Q: The target is a DUF4258 domain-containing protein from Candidatus Diapherotrites: MQTVCWTAHAQLRFAEKAAKYGINYGDIEMEVVRQKVRLREPGKDKFKTIFKVLNCFLTVVKVERKNLVHVLTLWESNENEVNKWRKTVK

The starting binder is a nanobody, numbered sequentially along its chain: QVQLVESGGGLVQAGGSLRLSCAASGRPISNYYLGWFRQAPGKERDIVAAIGGSGSGTYYADSVKGRFTISRDNAKNTVYLQMNSLKPEDTAVYYCNADKYEGNSLDYEDSWGQGTQVTVSS

Predicted structure:
């Protein structure tokens, strides 16, 4: 079981999405650990995950450690990211 | 660059109220996403409340919903946190943050105040 930690910037990005869509931390943390779509990003141990929560798609950028995931930021997924999700998950 | 200075902290009895202010200078806050964070000794800094630009919504952590209210006055370039029904567990240093972020990237600019202490006695 991995612990999910959030940078201050990521917490603000979460707050924005929570205000807009009613998403909570648990919804995102479950998908970040599940990570059905996981893409390597430039940088050490840095990954993107793409997932659907409620009625929107979110992209999270994170750094992975042994028992820890550190969320750096998140945004509403663009069309290319949604398409990667559709090709992988469906 | 925006500079932020918090004020309004202090010692208050449980059940009491305080109003924190965050005065900004250097740039208008109207286009920033603004937040109040708090940090208790030995704990990480956690978001308490946030408010977006014009027409954006507000966010409150579950632990403060119904008790705290964030607001902004763009004409005074100031952000406020009204804290009512204060509890000992609200004791922390409170920080104001302004975050300017215009894209899907890891690049952003933010600014922090130096913090103001809030102590709630039982």
């Amino acid at each position: 079981m991995q612990t999910v930690c959030w940078t201050a910037h990521a917490q603000l990005r979460f707050a924005e999405k929570a205000a807009k869509y009613g998403i909570n931390y648990g919804d995102i943390e479950m998908e970040v650990v599940r990570q059905k779509v996981r893409l390597r990003e430039p940088g050490k141990d840095k990954f993107k995950t793409i997932f659907k929560v409620l009625n929107c798609f979110l992209t999270v950028v994170k750094v992975e450690r042994k028992n820890l995931v550190h969320v750096l930021t998140l945004w509403e997924s663009n069309e290319n990211e949604v398409n990667k999700w559709r090709k992988t998950v469906k | 660059q925006v500079q932020l200075v918090e004020s309004g902290g202090g010692l208050v009895q449980a059940g009491g109220s305080l109003r924190l202010s965050c005065a900004a200078s250097g740039r208008p806050i109207s286009n920033y996403y603004l937040g109040w964070f708090r940090q208790a000794p030995g704990k990480e800094r956690d978001i308490v409340a946030a408010i977006g630009g014009s027409g954006s919504g507000t966010y409150y952590a579950d632990s403060v919903k119904g008790r705290f209210t964030i607001s902004r006055d763009n004409a005074k370039n100031t952000v406020y946190l009204q804290m009512n029904s204060l509890k000992p567990e609200d004791t922390a240093v409170y920080y104001c943050n302004a975050d300017k972020y215009e894209g899907n990237s890891l690049d952003y600019e933010d600014s922090w105040g130096q913090g103001t202490q809030v102590t709630v006695s039982s």

A: All structures and outcomes here are computed, with each effect based on a predicted interface score and none confirmed by experiment.

Q: What does Tyr59→Leu/Tyr101→Ser do to the binder in the first round?

A: The modelled interface deteriorates sharply. Originally, Tyr59 in the binder's CDR2 loop rests against the target's helical Phe14, Ala15 and Ala18, while Tyr101 in CDR3 meets target His9 and Arg13. With both rings gone, the binder cannot be placed reliably, and this pair alone cannot show which loss matters. The starting design remains the running best.

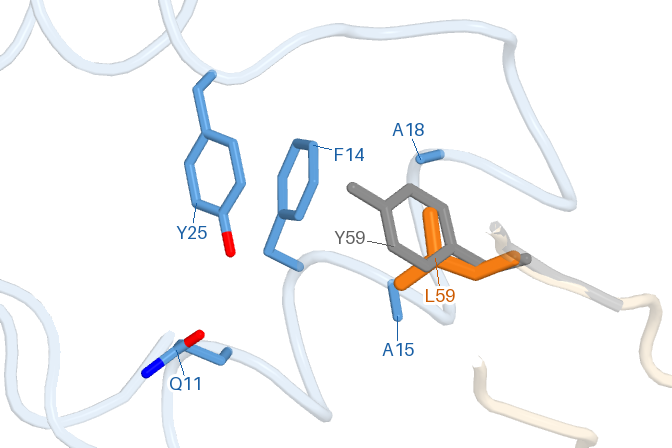
Tyr59→Leu is overlaid on the earlier pose, with the old side chain gray, the new one orange, and target Gln11, Phe14, Ala15, Ala18 and Tyr25 blue. These views use one predicted model apiece and draw its polar contacts as dashes; the text counts only contacts that most of the models share.

Q: How about Ala50→Pro/Gly57→Asn, both in CDR2?

A: That comes out far behind in the prediction. Binder Ala50 only grazes target Leu12 and Ala15, as Gly57 does Ala19, yet the variant has no dependable binding position. Adding proline and removing glycine both restrict the backbone, so the loop's shape may suffer.

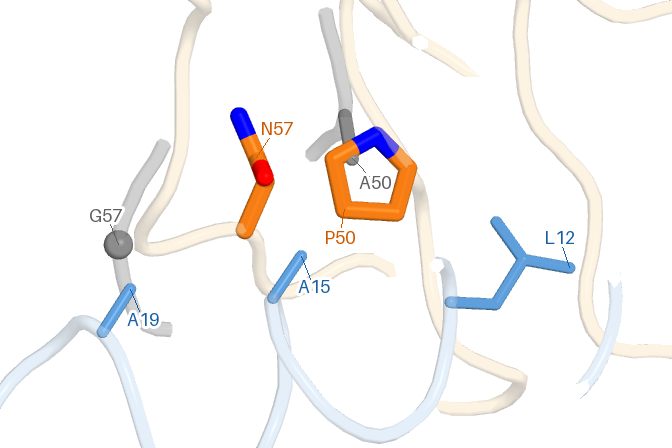
Ala50→Pro/Gly57→Asn is shown with target Leu12, Ala15 and Ala19.

Q: And Gly52→Phe/Leu106→Glu?

A: The predicted effect is positive, and this becomes the running best. In CDR2, Gly52 has no lasting contact, whereas Phe52 lays its ring against target Ala15 and Glu16. In CDR3, Leu106 touches target Lys46, Val61, Leu72 and Thr73, all in strands. Glu106 keeps Val61 and forms a salt bridge with Lys46, though it sits near the target's similarly charged Glu41. The added helix coverage, the charge pairing or both could account for the gain.

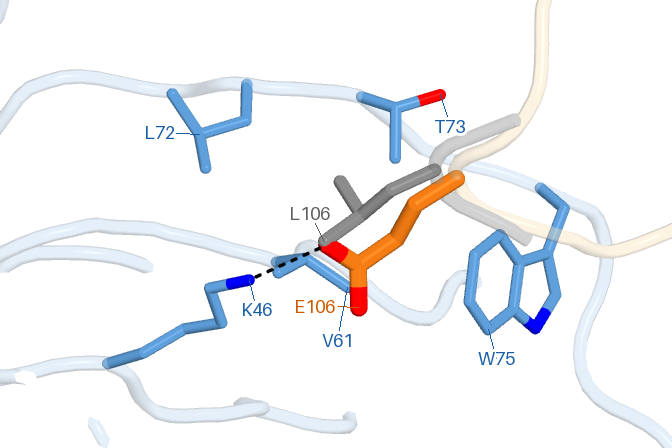
Leu106→Glu is shown with target Lys46, Val61, Leu72, Thr73 and Trp75.

Q: Building on that design, what does Phe52→Tyr do?

A: The score is essentially unchanged, so Phe52 stays. Tyrosine keeps the contacts with target Ala15 and Glu16, reaches Ala19, and hydrogen-bonds to the backbone of Leu12 and Glu16. Those bonds may merely repay the cost of taking its hydroxyl out of water.

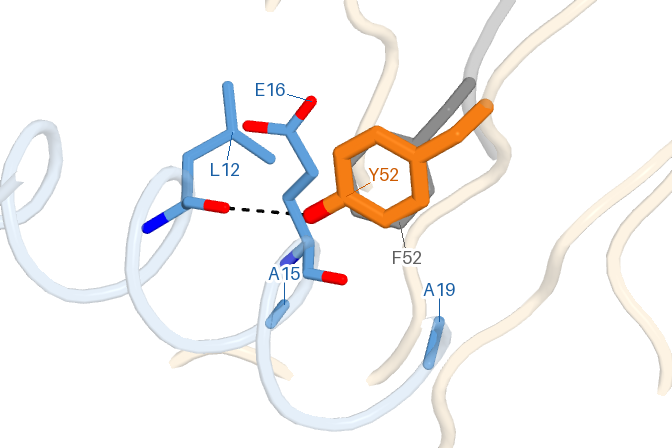
Phe52→Tyr appears beside target Leu12, Ala15, Glu16 and Ala19.

Q: What about the combination Phe52→Tyr/Tyr59→Met?

A: It is far inferior by the score, and the model gives no trustworthy arrangement. Since Tyr52 alone is neutral, suspicion falls on Met59. A flexible chain probably cannot stand in for a flat ring across target Phe14, Ala15 and Ala18.

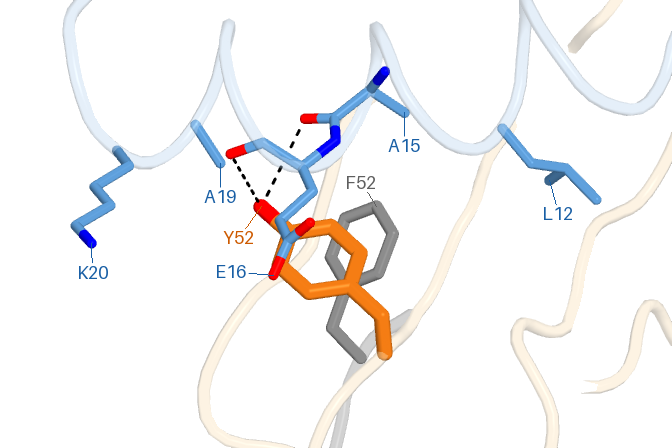
Phe52→Tyr is drawn with target Leu12, Ala15, Glu16, Ala19 and Lys20.

Q: How does Tyr108→Leu in CDR3 fare?

A: It is expected to hurt. Leucine still touches target His9, as tyrosine does, but it cannot offer ring-to-ring contact, which may be the difference. Nearby, binder Tyr101 loses His9, and new contacts from binder Tyr33 to target Leu12 and Arg13 do not rescue the design.

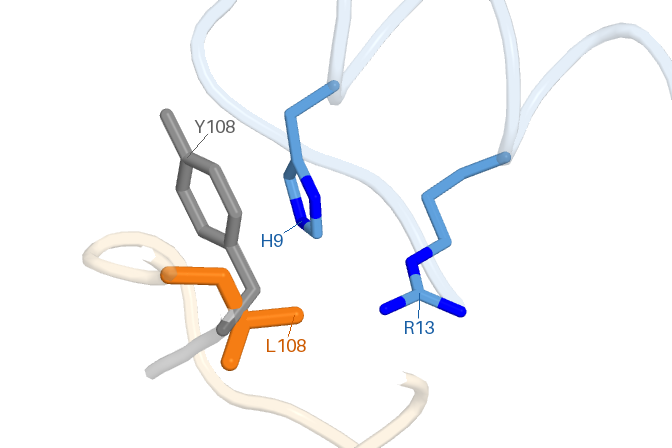
Tyr108→Leu is shown with target His9 and Arg13.

Q: What happens with Tyr59→Val/Tyr108→His?

A: The design comes out behind in the prediction. Val59 keeps target Ala15 and picks up Ala19 but gives up Phe14 and Ala18, while His108 stays against target His9. Binder Tyr33 also loses its hydrogen bond to target Glu16. Either replacement could contribute to the drop.

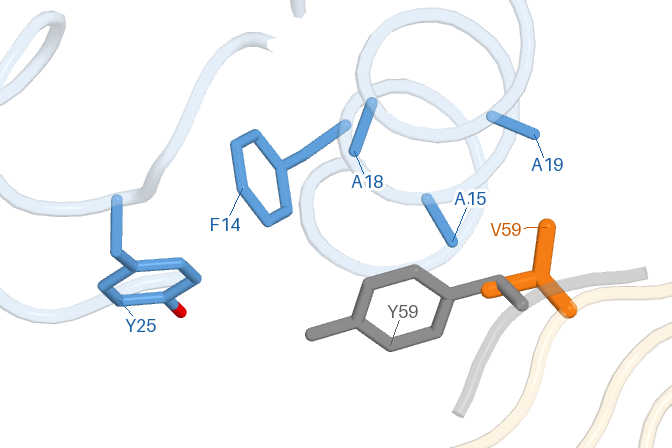
Tyr59→Val appears with target Phe14, Ala15, Ala18, Ala19 and Tyr25.

Q: And Gly35→Phe in CDR1?

A: The predicted effect is strongly negative. Binder Gly35 just brushes target Leu12, and with phenylalanine there, the model cannot settle on a placement. There is probably too little room for a large ring.

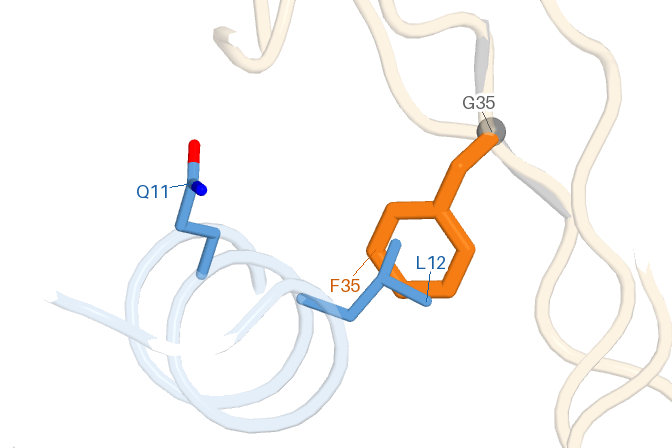
Gly35→Phe is overlaid on the earlier pose beside target Gln11 and Leu12.

Q: What comes of Asn104→Tyr in CDR3?

A: It ties with the running best in the prediction and is not kept. Asn104 leans on target Trp75 and hydrogen-bonds to the backbone of Glu76, while Tyr104 finds no consistent partner. Those contacts seem dispensable, although gains elsewhere, such as binder Phe52 reaching target Ala19, may offset their loss.

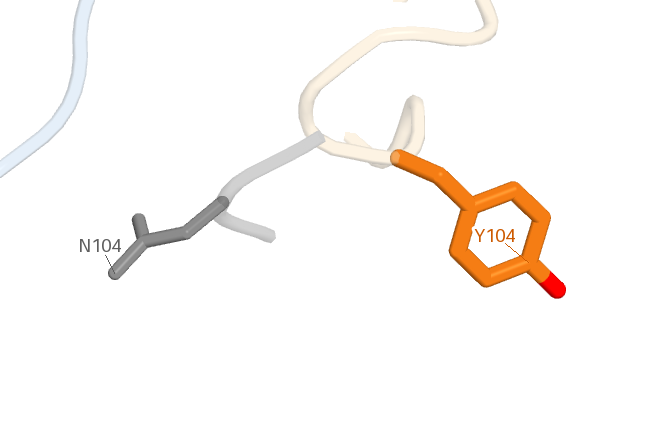
Asn104→Tyr is shown with the old binder laid onto the new pose and no target residue near enough to draw.

Q: What does Tyr101→Asp do?

A: The modelled interface holds about level, so the running best stands. Aspartate gives up the ring's contact with target His9 and only skims Arg13, despite their opposite charges. Binder Tyr33 now lies against Arg13. A ring at position 101 thus appears unnecessary.

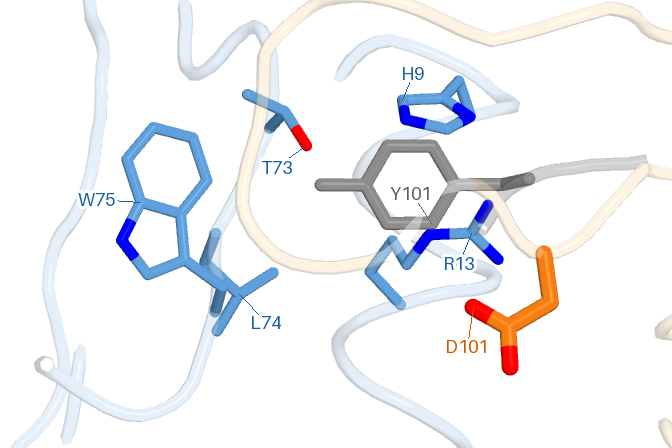
Tyr101→Asp is drawn with target His9, Arg13, Thr73, Leu74 and Trp75.

Q: How does the round with Phe52→Asn/Tyr108→Ser go?

A: This pair is expected to hurt badly. Asn52 loses the ring's hold on target Ala15 and Glu16. Ser108 still touches target His9 and even hydrogen-bonds to it, and binder Asp99 gains a salt bridge with target Arg13. The new polar contacts apparently cannot make up for the missing aromatic surface.

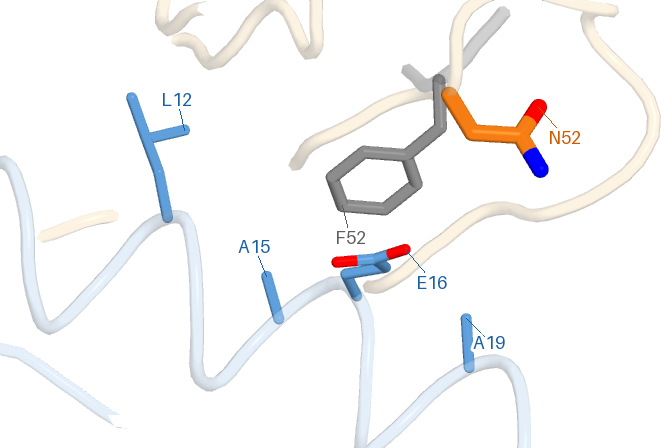
Phe52→Asn is shown with target Leu12, Ala15, Glu16 and Ala19.

Q: And Tyr33→Phe/Tyr108→Leu?

A: It is inferior by the score. Without the hydroxyl, Phe33 in CDR1 loses the hydrogen bond to target Glu16, though its ring lies against Glu16 and Arg13. Leu108 again touches target His9. Because Leu108 is already unfavorable alone, the drop cannot be pinned on Phe33.

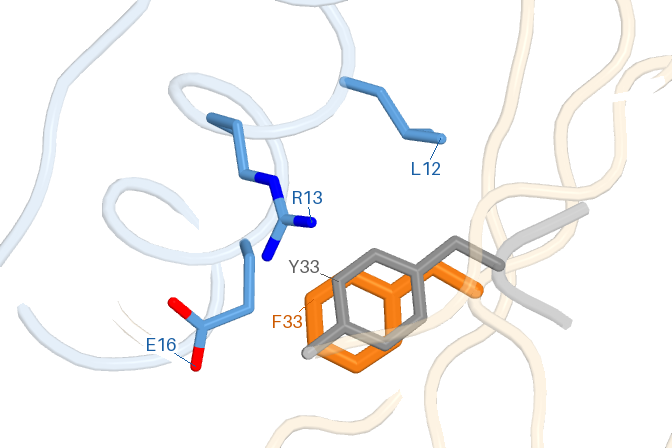
Tyr33→Phe appears beside target Leu12, Arg13 and Glu16.

Q: What about Phe52→Tyr/Tyr59→Gly?

A: The modelled interface deteriorates greatly, leaving the binder's position uncertain. Glycine removes the entire side chain that covers target Phe14, Ala15 and Ala18, and it makes the backbone more flexible. With Tyr52 tolerated alone, Gly59 is the likely cause.

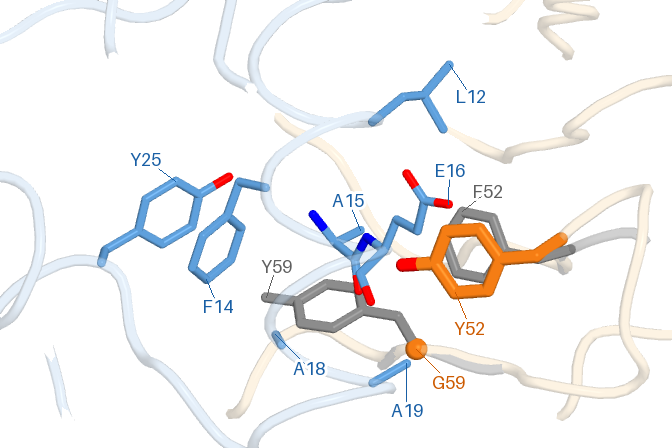
Phe52→Tyr/Tyr59→Gly is overlaid on the earlier pose with target Leu12, Phe14, Ala15, Glu16, Ala18, Ala19 and Tyr25.

Q: What does Phe52→Asn do by itself?

A: It falls far behind in the prediction, with no reliable complex to inspect. This isolates position 52. Phenylalanine and tyrosine both serve where a small amide does not, suggesting that the helix surface at target Ala15 and Glu16 favors a broad ring.

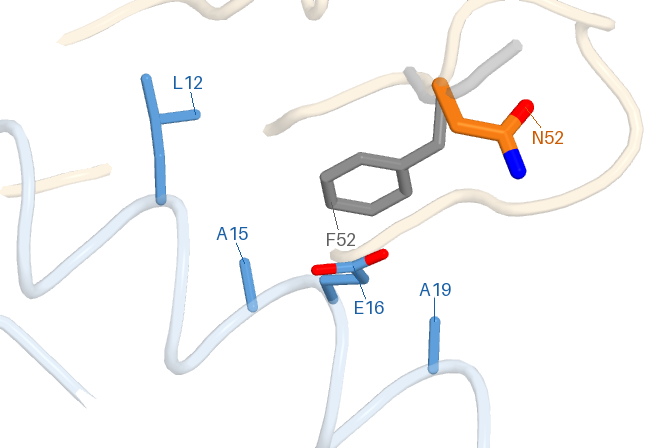
Phe52→Asn is overlaid on the earlier pose near target Leu12, Ala15, Glu16 and Ala19.

Q: How does Phe52→Tyr/Tyr108→Gln compare?

A: By the score, it is much inferior to the running best. Tyr52 again bonds to the target backbone at Leu12 and Glu16. Gln108 retains target His9 and adds a hydrogen bond to Thr7, while binder Tyr101 slips off His9. The contacts hardly explain so large a fall, but the neutrality of Tyr52 alone points to the lost ring at 108.

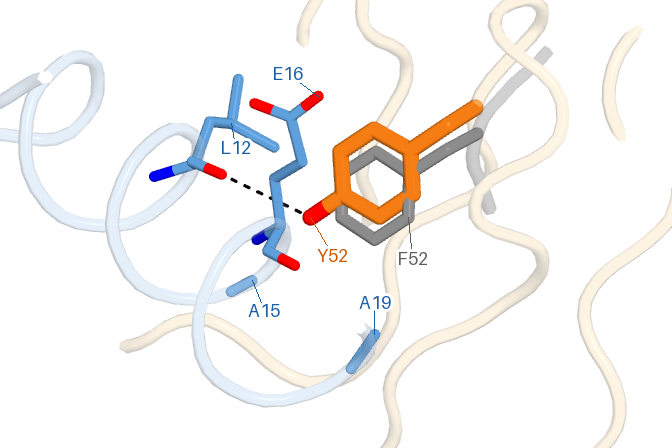
Phe52→Tyr is shown against target Leu12, Ala15, Glu16 and Ala19.

Q: And Tyr59→Leu on its own?

A: The predicted effect is large and negative, and the binder no longer docks convincingly. This replacement from the first round is therefore damaging even without Ser101. Hydrophobicity seems insufficient at target Phe14, Ala15 and Ala18, where tyrosine's reach and flat shape probably matter.

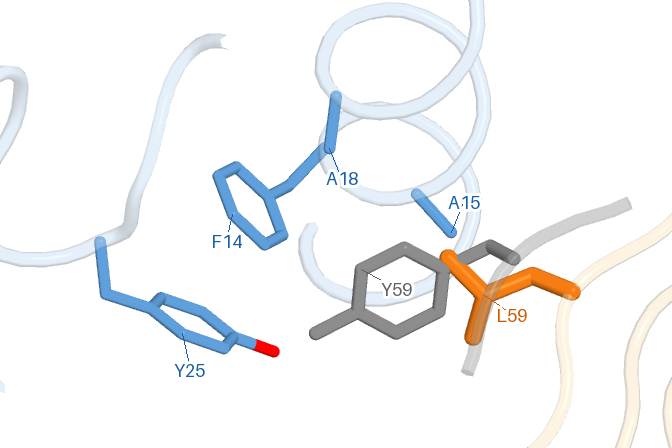
Tyr59→Leu is drawn with target Phe14, Ala15, Ala18 and Tyr25.

Q: What is the result of Tyr59→Val/Tyr101→His?

A: It comes out a long way behind in the prediction. The short Val59 again meets target Ala15 and Ala19 while missing Phe14 and Ala18. His101 loses target His9 and makes only glancing contact with Arg13. Valine fits the pattern of losses at 59, but histidine's share cannot be separated out.

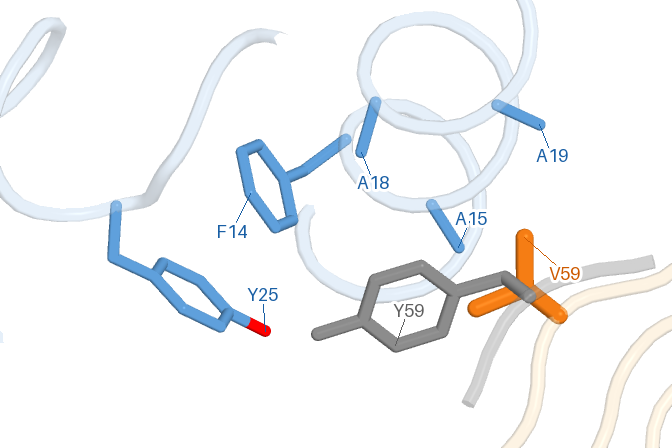
Tyr59→Val is shown beside target Phe14, Ala15, Ala18, Ala19 and Tyr25.

Q: What about Tyr101→Gln?

A: The modelled interface improves, making this the running best. Glutamine preserves the contacts with target His9 and Arg13 and adds hydrogen bonds to His9 and Thr73, linking a helix to a strand. Its amide plausibly reaches partners that the shorter aspartate misses. Elsewhere, binder Tyr33 gains target Leu12 and Arg13, binder Phe52 gains Ala19, and binder Phe37 loses Leu12.

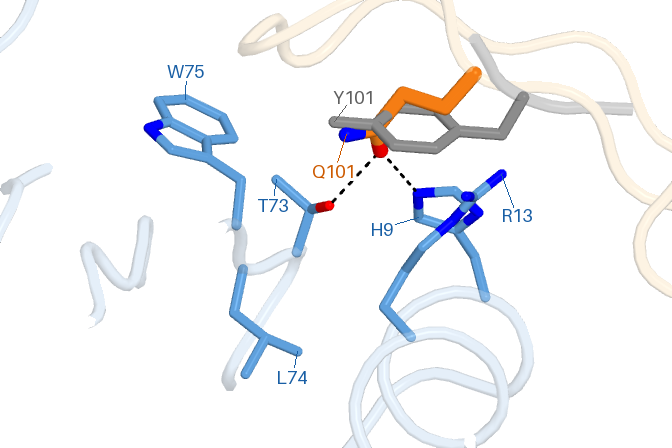
Tyr101→Gln appears with target His9, Arg13, Thr73, Leu74 and Trp75.

Q: With Gln101 in place, what does Asp110→Gln in CDR3 do?

A: It makes no appreciable difference to the score and is not carried forward. Asp110 has no persistent target contact, and Gln110 only grazes target Ala8 and His9. The position is probably too peripheral for this change to count.

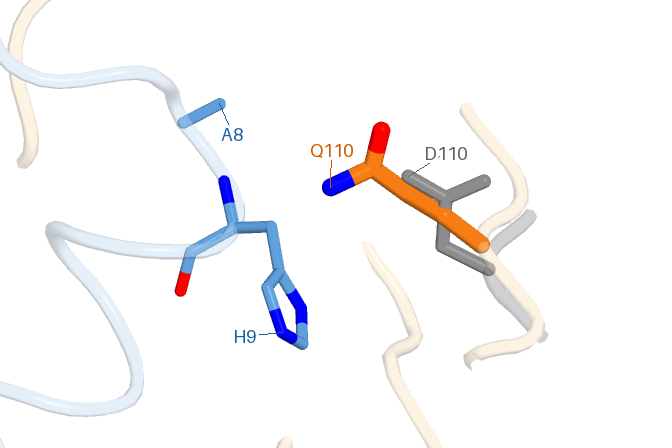
Asp110→Gln is drawn with target Ala8 and His9.

Q: Which design is best overall?

A: The one carrying Gly52→Phe/Tyr101→Gln/Leu106→Glu. It is far superior to the start by the score, and its interface is predicted with confidence. Its sequence is: QVQLVESGGGLVQAGGSLRLSCAASGRPISNYYLGWFRQAPGKERDIVAAIFGSGSGTYYADSVKGRFTISRDNAKNTVYLQMNSLKPEDTAVYYCNADKQEGNSEDYEDSWGQGTQVTVSS

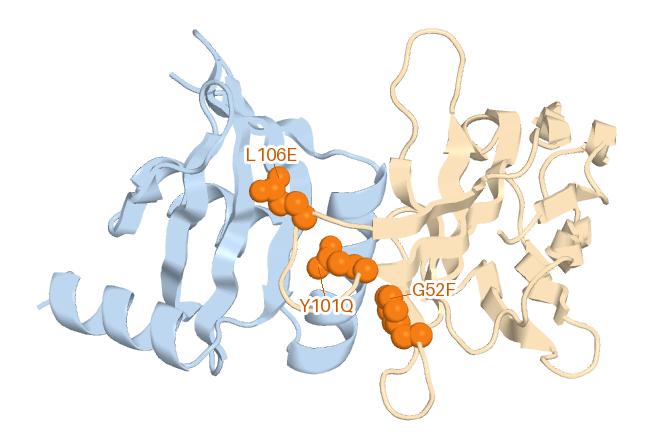
The whole final complex shows the target in pale blue, the binder in pale orange, and the side chains that differ from the start as orange spheres.

Q: What does this target want from a binder?

A: The predictions favor aromatic rings against the target's helical surface. That means tyrosine at binder position 59 over target Phe14, Ala15 and Ala18, phenylalanine or tyrosine at 52 over Ala15, Glu16 and Ala19, and tyrosine at 108 against His9. Toward the strands, they favor glutamine at 101, bonding to target His9 and Thr73. Glutamate at 106 pairs with target Lys46, though its benefit is never isolated.

Around these, binder Tyr33 covers target Leu12, Arg13 and Glu16, and binder Asp99 engages His9 and Arg13. The binder's framework residues Phe37, Arg45, Ile47 and Trp112 together hold target Ala8, Gln11 and Leu12, but they, like Asp99, are untested. Binder positions 104 and 110 tolerate the replacements tried.

The predictions argue against trading the rings at 52, 59 or 108 for aliphatic or small polar side chains, putting a bulky ring at 35, or combining Pro50 with Asn57. An extra hydrogen bond is no guarantee of a gain, and in these models it does not make up for losing one of those rings.